The target was a type VI secretion system protein from Rhodospirillales: MPLRRSYAALALALLLGACADKPAAWLNTVSFDVALAANDSTPVAIDVVSIRDKALVGQLLTLSAADWFAKREQYRRDHPSTLDIASWELVPGQKLKAQLPSDREAAWAILVYANYAASGPHRLRVPDTRTLSLTVGDKDVELAP

The starting design was a minibinder of 63 residues: MKAEEIKKDFPKEYEKLEKIFKKNGKDPDSLKKFLEKGNVDLDQESSKELAKAWRELYEKKKQ

A model of the two together, with the target as the first chain:
């Protein structure tokens, strides 16, 4: 029955394609540890942006933090149901642990923008984790263990 | 940073920081500990208030 083997191969190919195309990013908790000399001893604004429209991921990954903070109000107006923006302003030396809403759906990507005065992109893509720890260093933000 | 130095040189600005800490239920020595060792847990709105007061302090420190 050679036709049965052909259907099996086609069905397997369809299953592999379906599994590759879904949002899978989840984040429940963010911890911040701000260095004593961060940002020339001035506060750092930080946005955690959850992206629920696949088409926006590539666009937002081209923005520096400076670009994002300059444009974020327009992005918020243009994408009110597909961007979730959580914002903090943290002083040097501060430590903070924050909970994000637990009933949100998975995102296509979650990005961190840290508004440093120093040049550089100051952007991170959050890895697959429910608990994120960030070191807000002197001149840039980094993932912490 | 040396808390006693700030309190002596910038007493009004230090008082603003103390008020923010007191409003958040922090004990009397918490601001000193924060200025020297950095550890405080404030909610999002209080962190914004602290950031504003911090900028005022640092602008005066620059002369």
């Amino acid at each position: 029955m050679p036709l049965r083997r052909s259907y099996a191969a086609l069905a397997l190919a369809l299953l592999l394609g379906a599994c590759a195309d879904k949002p899978a990013a989840w984040l429940n908790t963010v911890s911040f540890d701000v260095a004593l000399a961060a940002n020339d001893s001035t506060p750092v604004a930080i946005d955690v942006v959850s992206i629920r429209d696949k088409a926006l991921v590539g666009q937002l990954l081209t923005l520096s933090a400076a670009d994002w903070f300059a444009k974020r109000e327009q992005y918020r107006r243009d994408h009110p149901s597909t961007l979730d923006i959580a914002s903090w302003e943290l002083v040097p030396g501060q430590k903070l642990k924050a909970q994000l809403p637990s009933d949100r759906e998975a995102a296509w990507a979650i990005l961190v923008y840290a508004n440093y005065a120093a040049s550089g992109p100051h952007r991170l893509r959050v890895p697959d984790t429910r608990t994120l720890s960030l070191t807000v260093g002197d001149k840039d933000v980094e993932l912490a263990p | 940073m040396k808390a006693e130095e700030i309190k002596k040189d910038f007493p009004k600005e230090y008082e603003k920081l103390e008020k923010i800490f007191k409003k958040n239920g922090k004990d009397p020595d918490s601001l000193k500990k924060f200025l020297e060792k950095g550890n405080v847990d404030l909610d999002q709105e209080s962190s914004k208030e602290l950031a504003k007061a911090w900028r005022e302090l640092y602008e005066k420190k620059k002369q």

All structures were computer models, and all effects on binding were predicted from them rather than measured.

Step 1 introduced R55Q in the binder's fourth helix, where the arginine lay against target P43 and formed a salt bridge with target E89. For this binder, the substitution was predicted to be about neutral, and it was not kept. The glutamine only grazed target T42 and P43, suggesting that the salt bridge added little in this design.

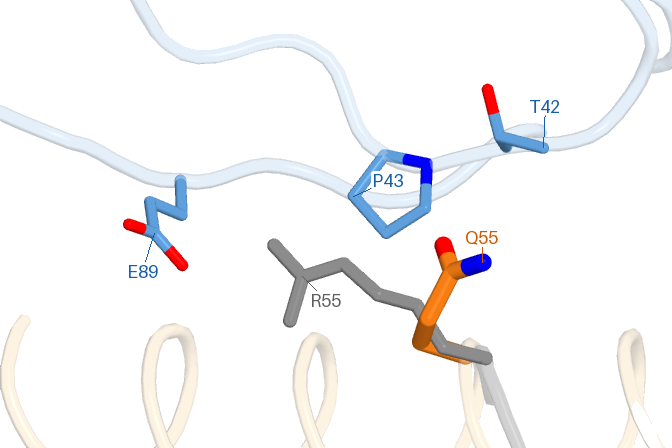
Binder R55Q beside target T42, P43 and E89, with the old side chain gray, the new one orange and target residues blue. These views use one predicted model apiece and draw its polar contacts as dashes; the text goes by what most predictions agree on, which may be fewer bonds.

Step 2 made Q44L in the same helix. The glutamine had hydrogen-bonded to the backbone of target S87 and rested on target W88. Under this variant, the computed interaction was essentially unaffected, and the starting design stayed. Leucine lost the hydrogen bond and merely brushed W88, so the glutamine's contacts were probably dispensable.

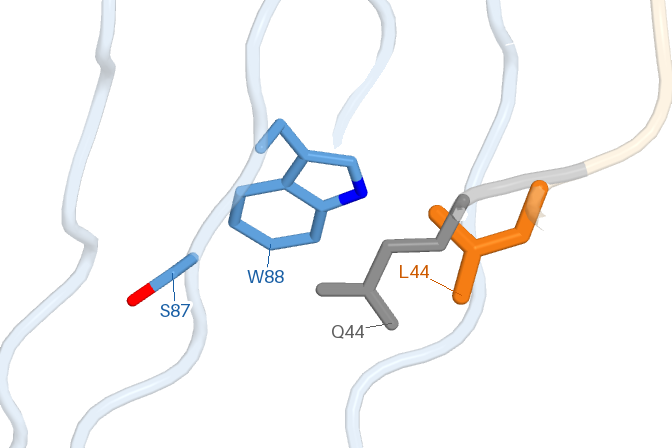
Binder Q44L beside target S87 and W88.

Step 3, L50R+Y58L, changed two fourth-helix residues: L50, which sat against target V91, and Y58, which lightly touched target S41. In models of the complex, the variant bound far less favorably than the starting design. It could not be placed reliably on the target. A charge beside the nonpolar V91 may have been costly, but the two effects were not separated.

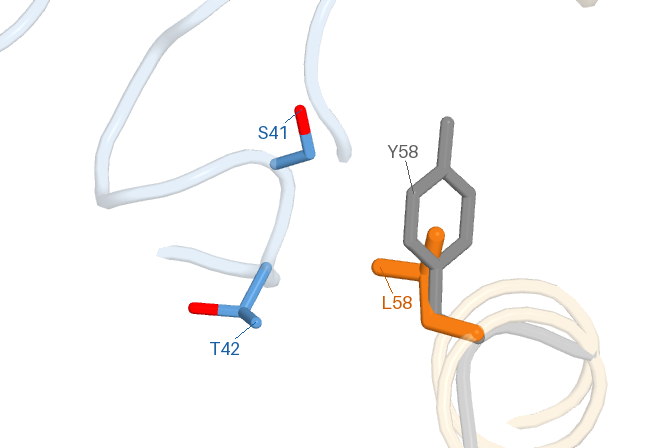
Binder Y58L near target S41 and T42, with the variant overlaid on the earlier design's pose.

Step 4 was W54M. The binder's tryptophan had covered target P43, V91 and P92 and hydrogen-bonded to the backbone of target S41. As far as predicted binding went, the substitution was detrimental. No dependable bound arrangement emerged. Methionine is hydrophobic, but it lacks both the flat ring that suits proline surfaces and the indole NH donor, and either loss could have mattered.

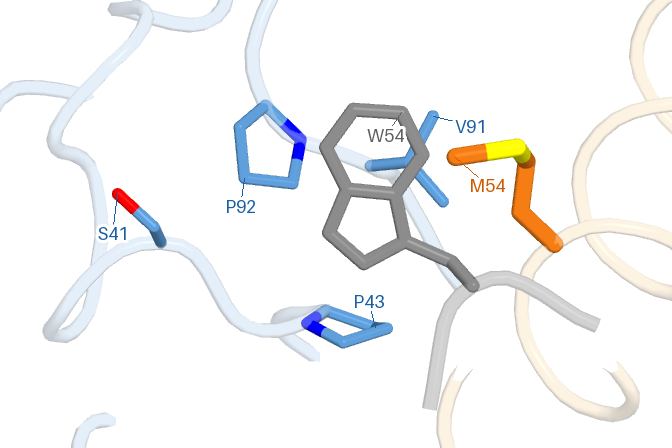
Binder W54M among target S41, P43, V91 and P92.

Step 5, Q44H+W54I, altered the binder's contact with target S87 and W88 along with its contact with S41, P43, V91 and P92. On this prediction, the pair made binding weaker. The binder's position was uncertain. Since position 44 had tolerated leucine, suspicion fell mainly on the compact isoleucine, although histidine was not tested alone.

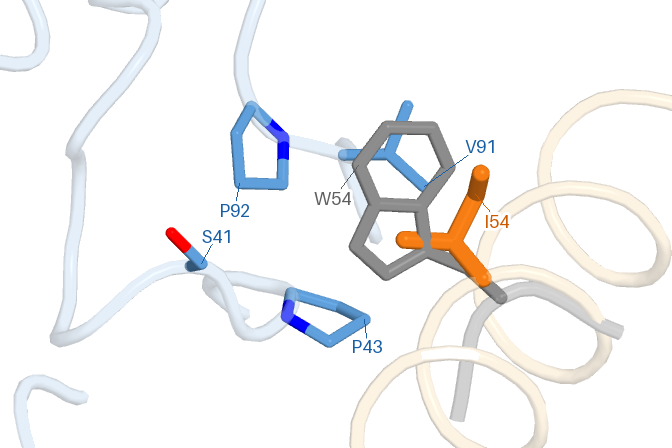
Binder W54I near target S41, P43, V91 and P92, superimposed on the earlier design's pose.

Step 6 combined F34H+Q44E. F34, in the binder's third helix, had leaned on target V91 and G93, while Q44 met target S87 and W88. The pair was predicted to help binding, and this became the best design so far. H34 hydrogen-bonded to the backbone of target P92 and lay against G93 and Q94, and E44 both rested on target W88 and hydrogen-bonded to it. The new polar contacts may together have outweighed the loss of a backbone hydrogen bond between binder V40 and target K95.

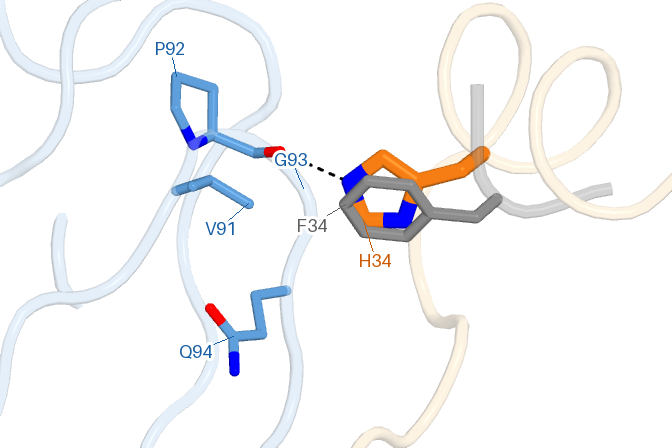
Binder F34H beside target V91, P92, G93 and Q94.

Step 7 tried K37F+R55N on that design. Binder K37 had only skimmed target L36, whereas R55 engaged target P43 and E89. Under this variant, the modelled interaction was strongly disfavored. With no trustworthy pose, the contacts offered no explanation. Asparagine is short and uncharged, but the earlier tolerance of glutamine argued against blaming the salt bridge alone.

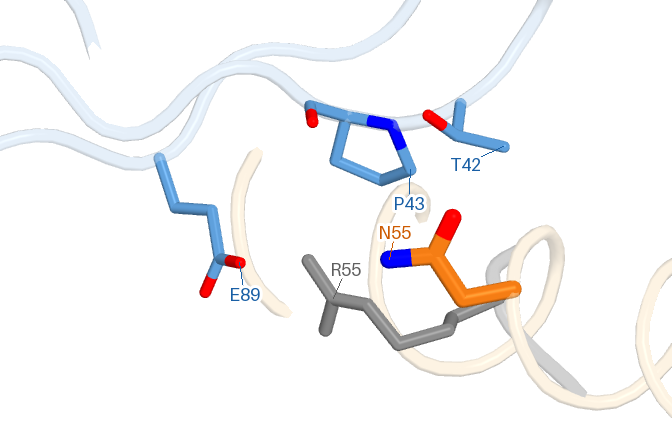
Binder R55N near target T42, P43 and E89, overlaid on the earlier design's pose.

Step 8, W54S, replaced the tryptophan that spanned target S41, P43, V91 and P92. In the computed complex, the variant bound far less favorably than the best design so far. Its placement was unresolved. Serine is small and polar, and probably left the nonpolar patch of valine and prolines uncovered.

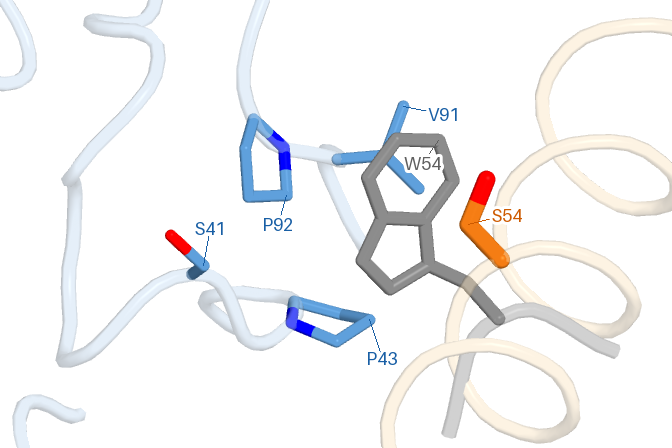
Binder W54S among target S41, P43, V91 and P92.

Step 9 made G38K+R55H. The binder's loop glycine had been in marginal contact with target L36 and G93, and the arginine reached target P43 and E89. For predicted binding, the pair was highly detrimental. The models gave no clear docking geometry. Glycine permits backbone angles that lysine disfavors, so the loop may have been strained, though the histidine could also have contributed.

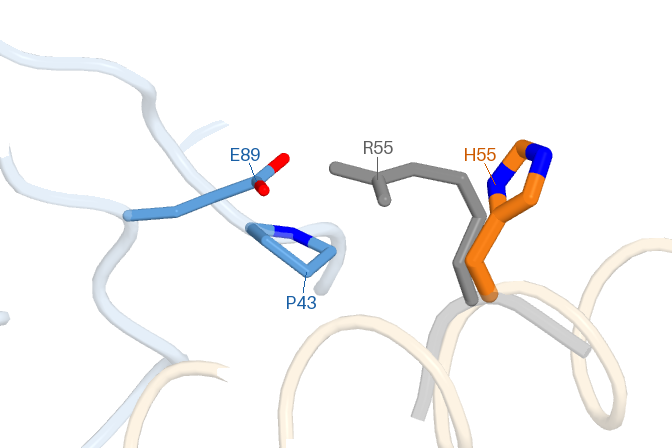
Binder R55H near target P43 and E89, superimposed on the earlier design's pose.

Step 10 was H34Y, at the histidine that hydrogen-bonded to the backbone of target P92 and lay against G93 and Q94. On this prediction, binding became much weaker. No reliable pose was found. Tyrosine is longer than either histidine or the original phenylalanine, and its hydroxyl may have had no room so near the target's backbone.

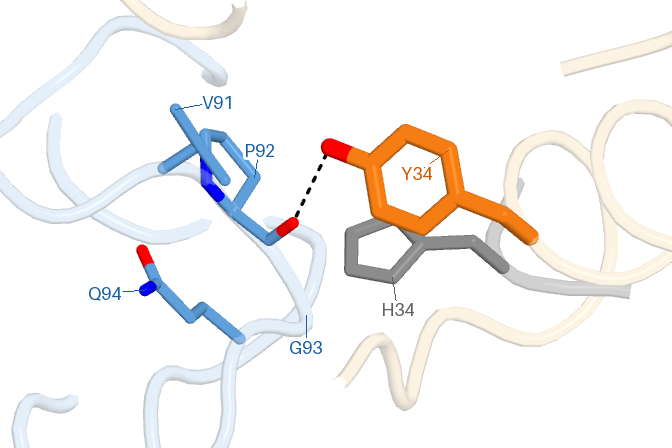
Binder H34Y beside target V91, P92, G93 and Q94.

Step 11, D41V+W54L, replaced a binder loop aspartate that grazed target K95 and the tryptophan over target S41, P43, V91 and P92. The pair was predicted to hinder binding severely. The new contacts could not be assigned with confidence. Leucine plausibly shared methionine's shortcomings at position 54, but the valine's part remained unknown.

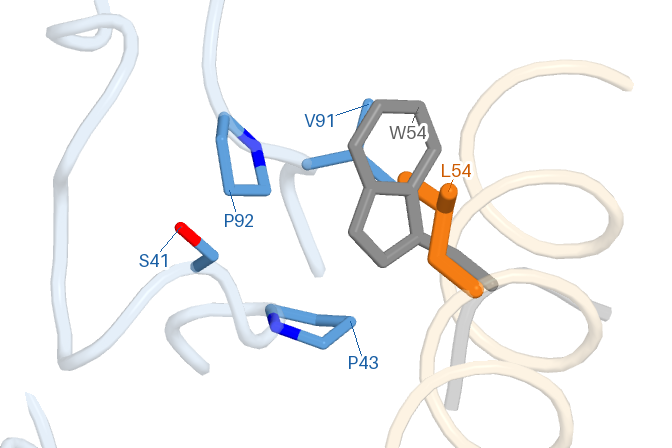
Binder W54L near target S41, P43, V91 and P92, overlaid on the earlier design's pose.

Step 12 joined H34F+R55Q. The histidine had contacted target P92, G93 and Q94, and the arginine target P43 and E89. Under this variant, the computed interaction was disfavored. F34 returned to target V91 and G93, and binder V40 regained its backbone bond to target K95, but Q55 only brushed target T42 and P43. Giving up the P92 hydrogen bond and the E89 salt bridge together may have cost more than was recovered.

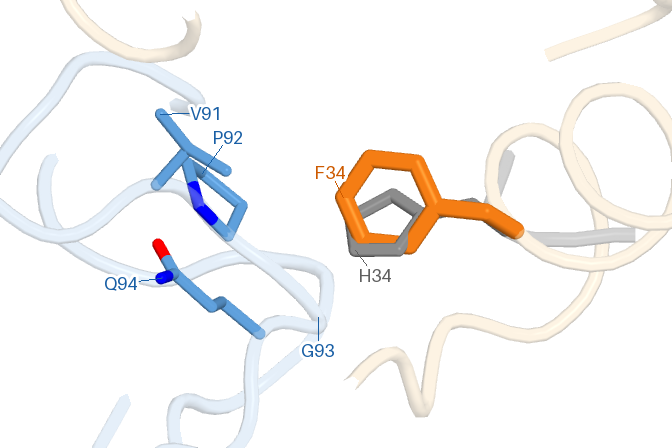
Binder H34F beside target V91, P92, G93 and Q94.

Step 13, D41E, lengthened the loop residue that had scarcely reached target K95. In models of the complex, this variant bound more favorably than the best design so far and replaced it. E41 now lay against K95, and backbone hydrogen bonds appeared from binder V40 to target G93 and K95 and from binder L42 to K95. One extra methylene, with no change in charge, apparently let the loop pair with the target's strand as in a β-sheet.

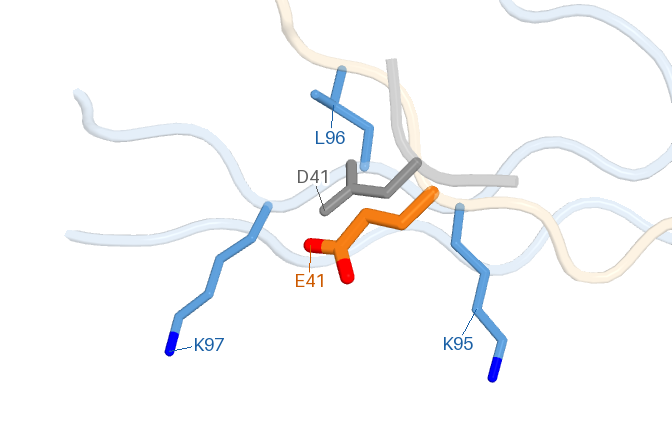
Binder D41E beside target K95, L96 and K97.

Step 14 made L17G+Y58I. L17, in the binder's second helix, had no lasting contact with the target, while Y58 rested on target S41 and T42. As far as predicted binding went, the pair was beneficial, and both were carried forward. I58 retained only the T42 contact, but binder E41 gained a hydrogen bond to the backbone of target K97, and binder L42 settled against target Q94. The gain may have come from a small reseating of the binder, attributable to neither substitution alone.

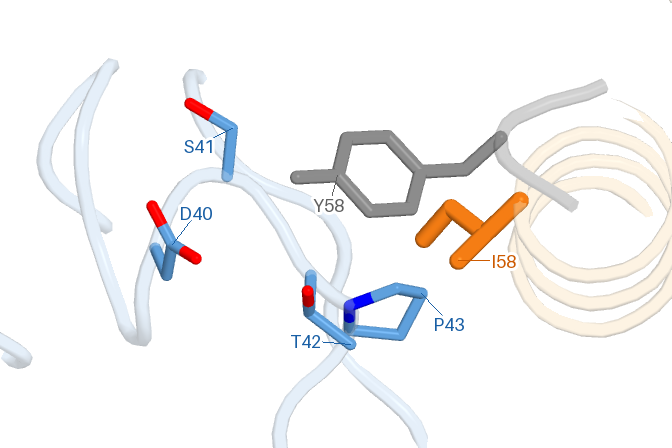
Binder Y58I beside target D40, S41, T42 and P43.

Step 15 tried L35Y+W54R. The leucine had lightly touched target L36, and the tryptophan still met target S41, P43, V91 and P92. On this prediction, the pair weakened binding. Y35 stayed at the margin of L36, R54 kept only the P43 contact, and binder H34 shifted from target Q94 to G93. Lost coverage of V91 and P92, together with the missing S41 hydrogen bond, seemed the likeliest cause.

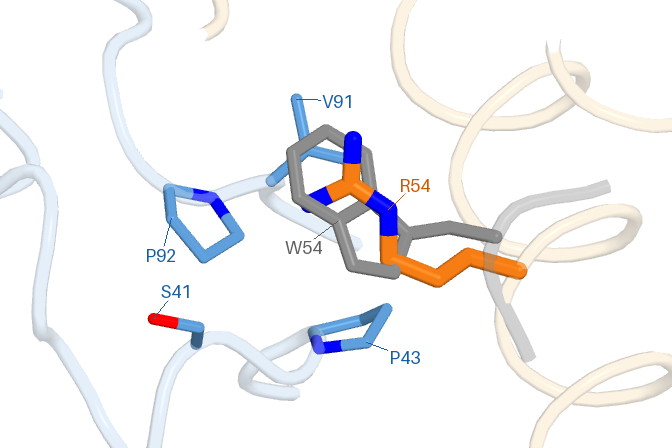
Binder W54R among target S41, P43, V91 and P92.

Step 16, E41D+W54F, changed the glutamate that engaged target K95 and K97 and the tryptophan at target S41, P43, V91 and P92. For this binder, the pair was predicted to hinder binding greatly. F54 preserved the nonpolar contacts but could not hydrogen-bond to S41. Binder D41 hardly reached K95 and lost K97, and binder A51 came away from target E89. Both sites probably suffered, since aspartate had already compared poorly with glutamate at position 41.

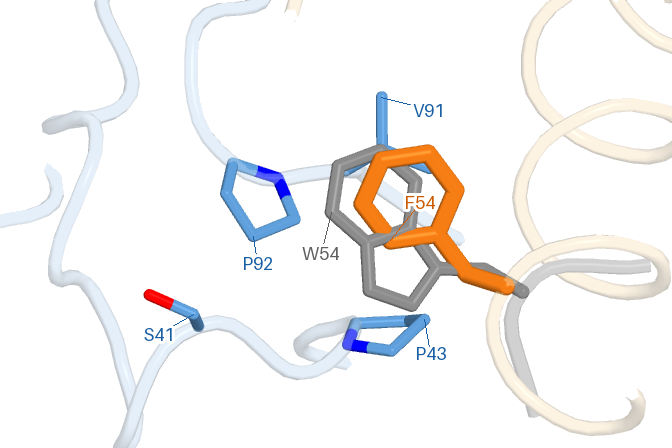
Binder W54F among target S41, P43, V91 and P92.

Step 17 combined H34F+L42I. Both old residues had leaned on target Q94, with H34 hydrogen-bonded to the backbone of target P92 and L42 paired backbone to backbone with target K95. Under this variant, the modelled interaction was favored, and it became the best design so far. F34 covered target V91, G93 and Q94. I42 kept the leucine's contacts and added a hydrogen bond from its backbone to Q94, while binder E41 reached target L96. The contrast with step 12 suggested that the merit of phenylalanine depended on its company, here an intact R55 and a remodelled loop, or that isoleucine supplied the gain.

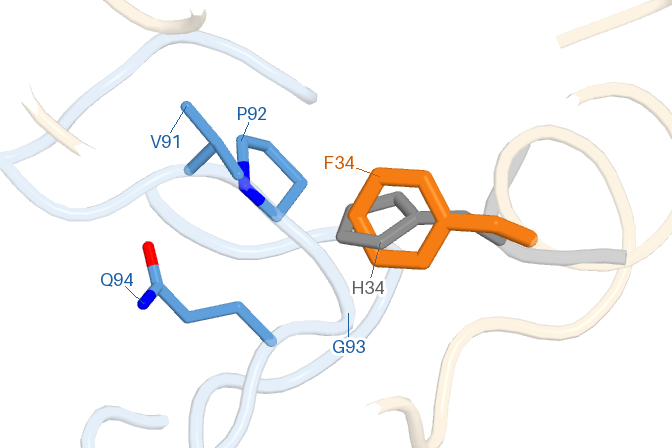
Binder H34F next to target V91, P92, G93 and Q94.

Step 18, S46A+L57I, changed two fourth-helix residues that had no persistent contact with the target. In the computed complex, the variant bound more favorably than the best design so far, and it was kept. Neither new residue engaged the target steadily, so contacts did not explain the result. Alanine's preference for helices was one possible indirect contribution.

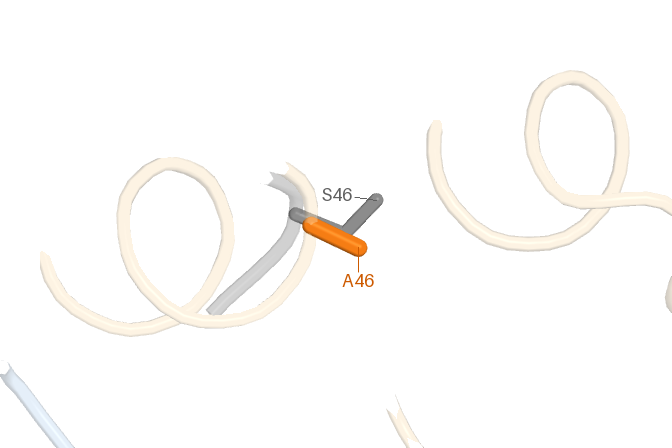
Binder S46A, with no target residue near enough to be drawn.

The best design overall carried L17G+D41E+L42I+Q44E+S46A+L57I+Y58I, with phenylalanine restored at position 34. It was predicted to bind far better than the starting design, through a confidently modelled interface.

Its sequence was: MKAEEIKKDFPKEYEKGEKIFKKNGKDPDSLKKFLEKGNVEIDEEASKELAKAWREIIEKKKQ

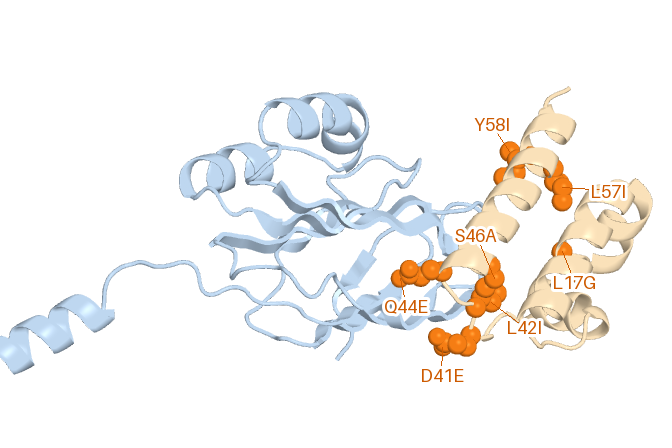
The final complex, with the target pale blue, the binder pale orange and side chains that differ from the start as orange spheres.

The predictions favored, above all, a tryptophan at binder position 54, covering target P43, V91 and P92 while hydrogen-bonding to the backbone of S41. Every variant without it fared worse, although only methionine and serine were tested alone. They also favored a binder loop, residues 39 to 42, whose backbone paired with the target's strand at G93 and K95. Within that loop, glutamate suited position 41 better than aspartate, reaching target K95 and the backbone of K97, and an aliphatic side chain at 42 lay against target Q94.

Around this core, the models accepted phenylalanine or histidine at binder position 34, depending on context. The favored design also placed E44 on target W88 and L96, S47 within hydrogen-bonding reach of target E89 and Q94, the small A51 on target P43, and I58 on target T42. Binder R55, spanning target P43 and E89, was the safer choice: glutamine alone was about neutral, but every pair that removed the arginine lost ground. The predictions argued against tyrosine at 34, any of the tested replacements for W54 and a shorter acid at 41. Less certainly, because these came only in pairs, they also disfavored a charge at 50 beside target V91 and a long side chain in place of binder G38.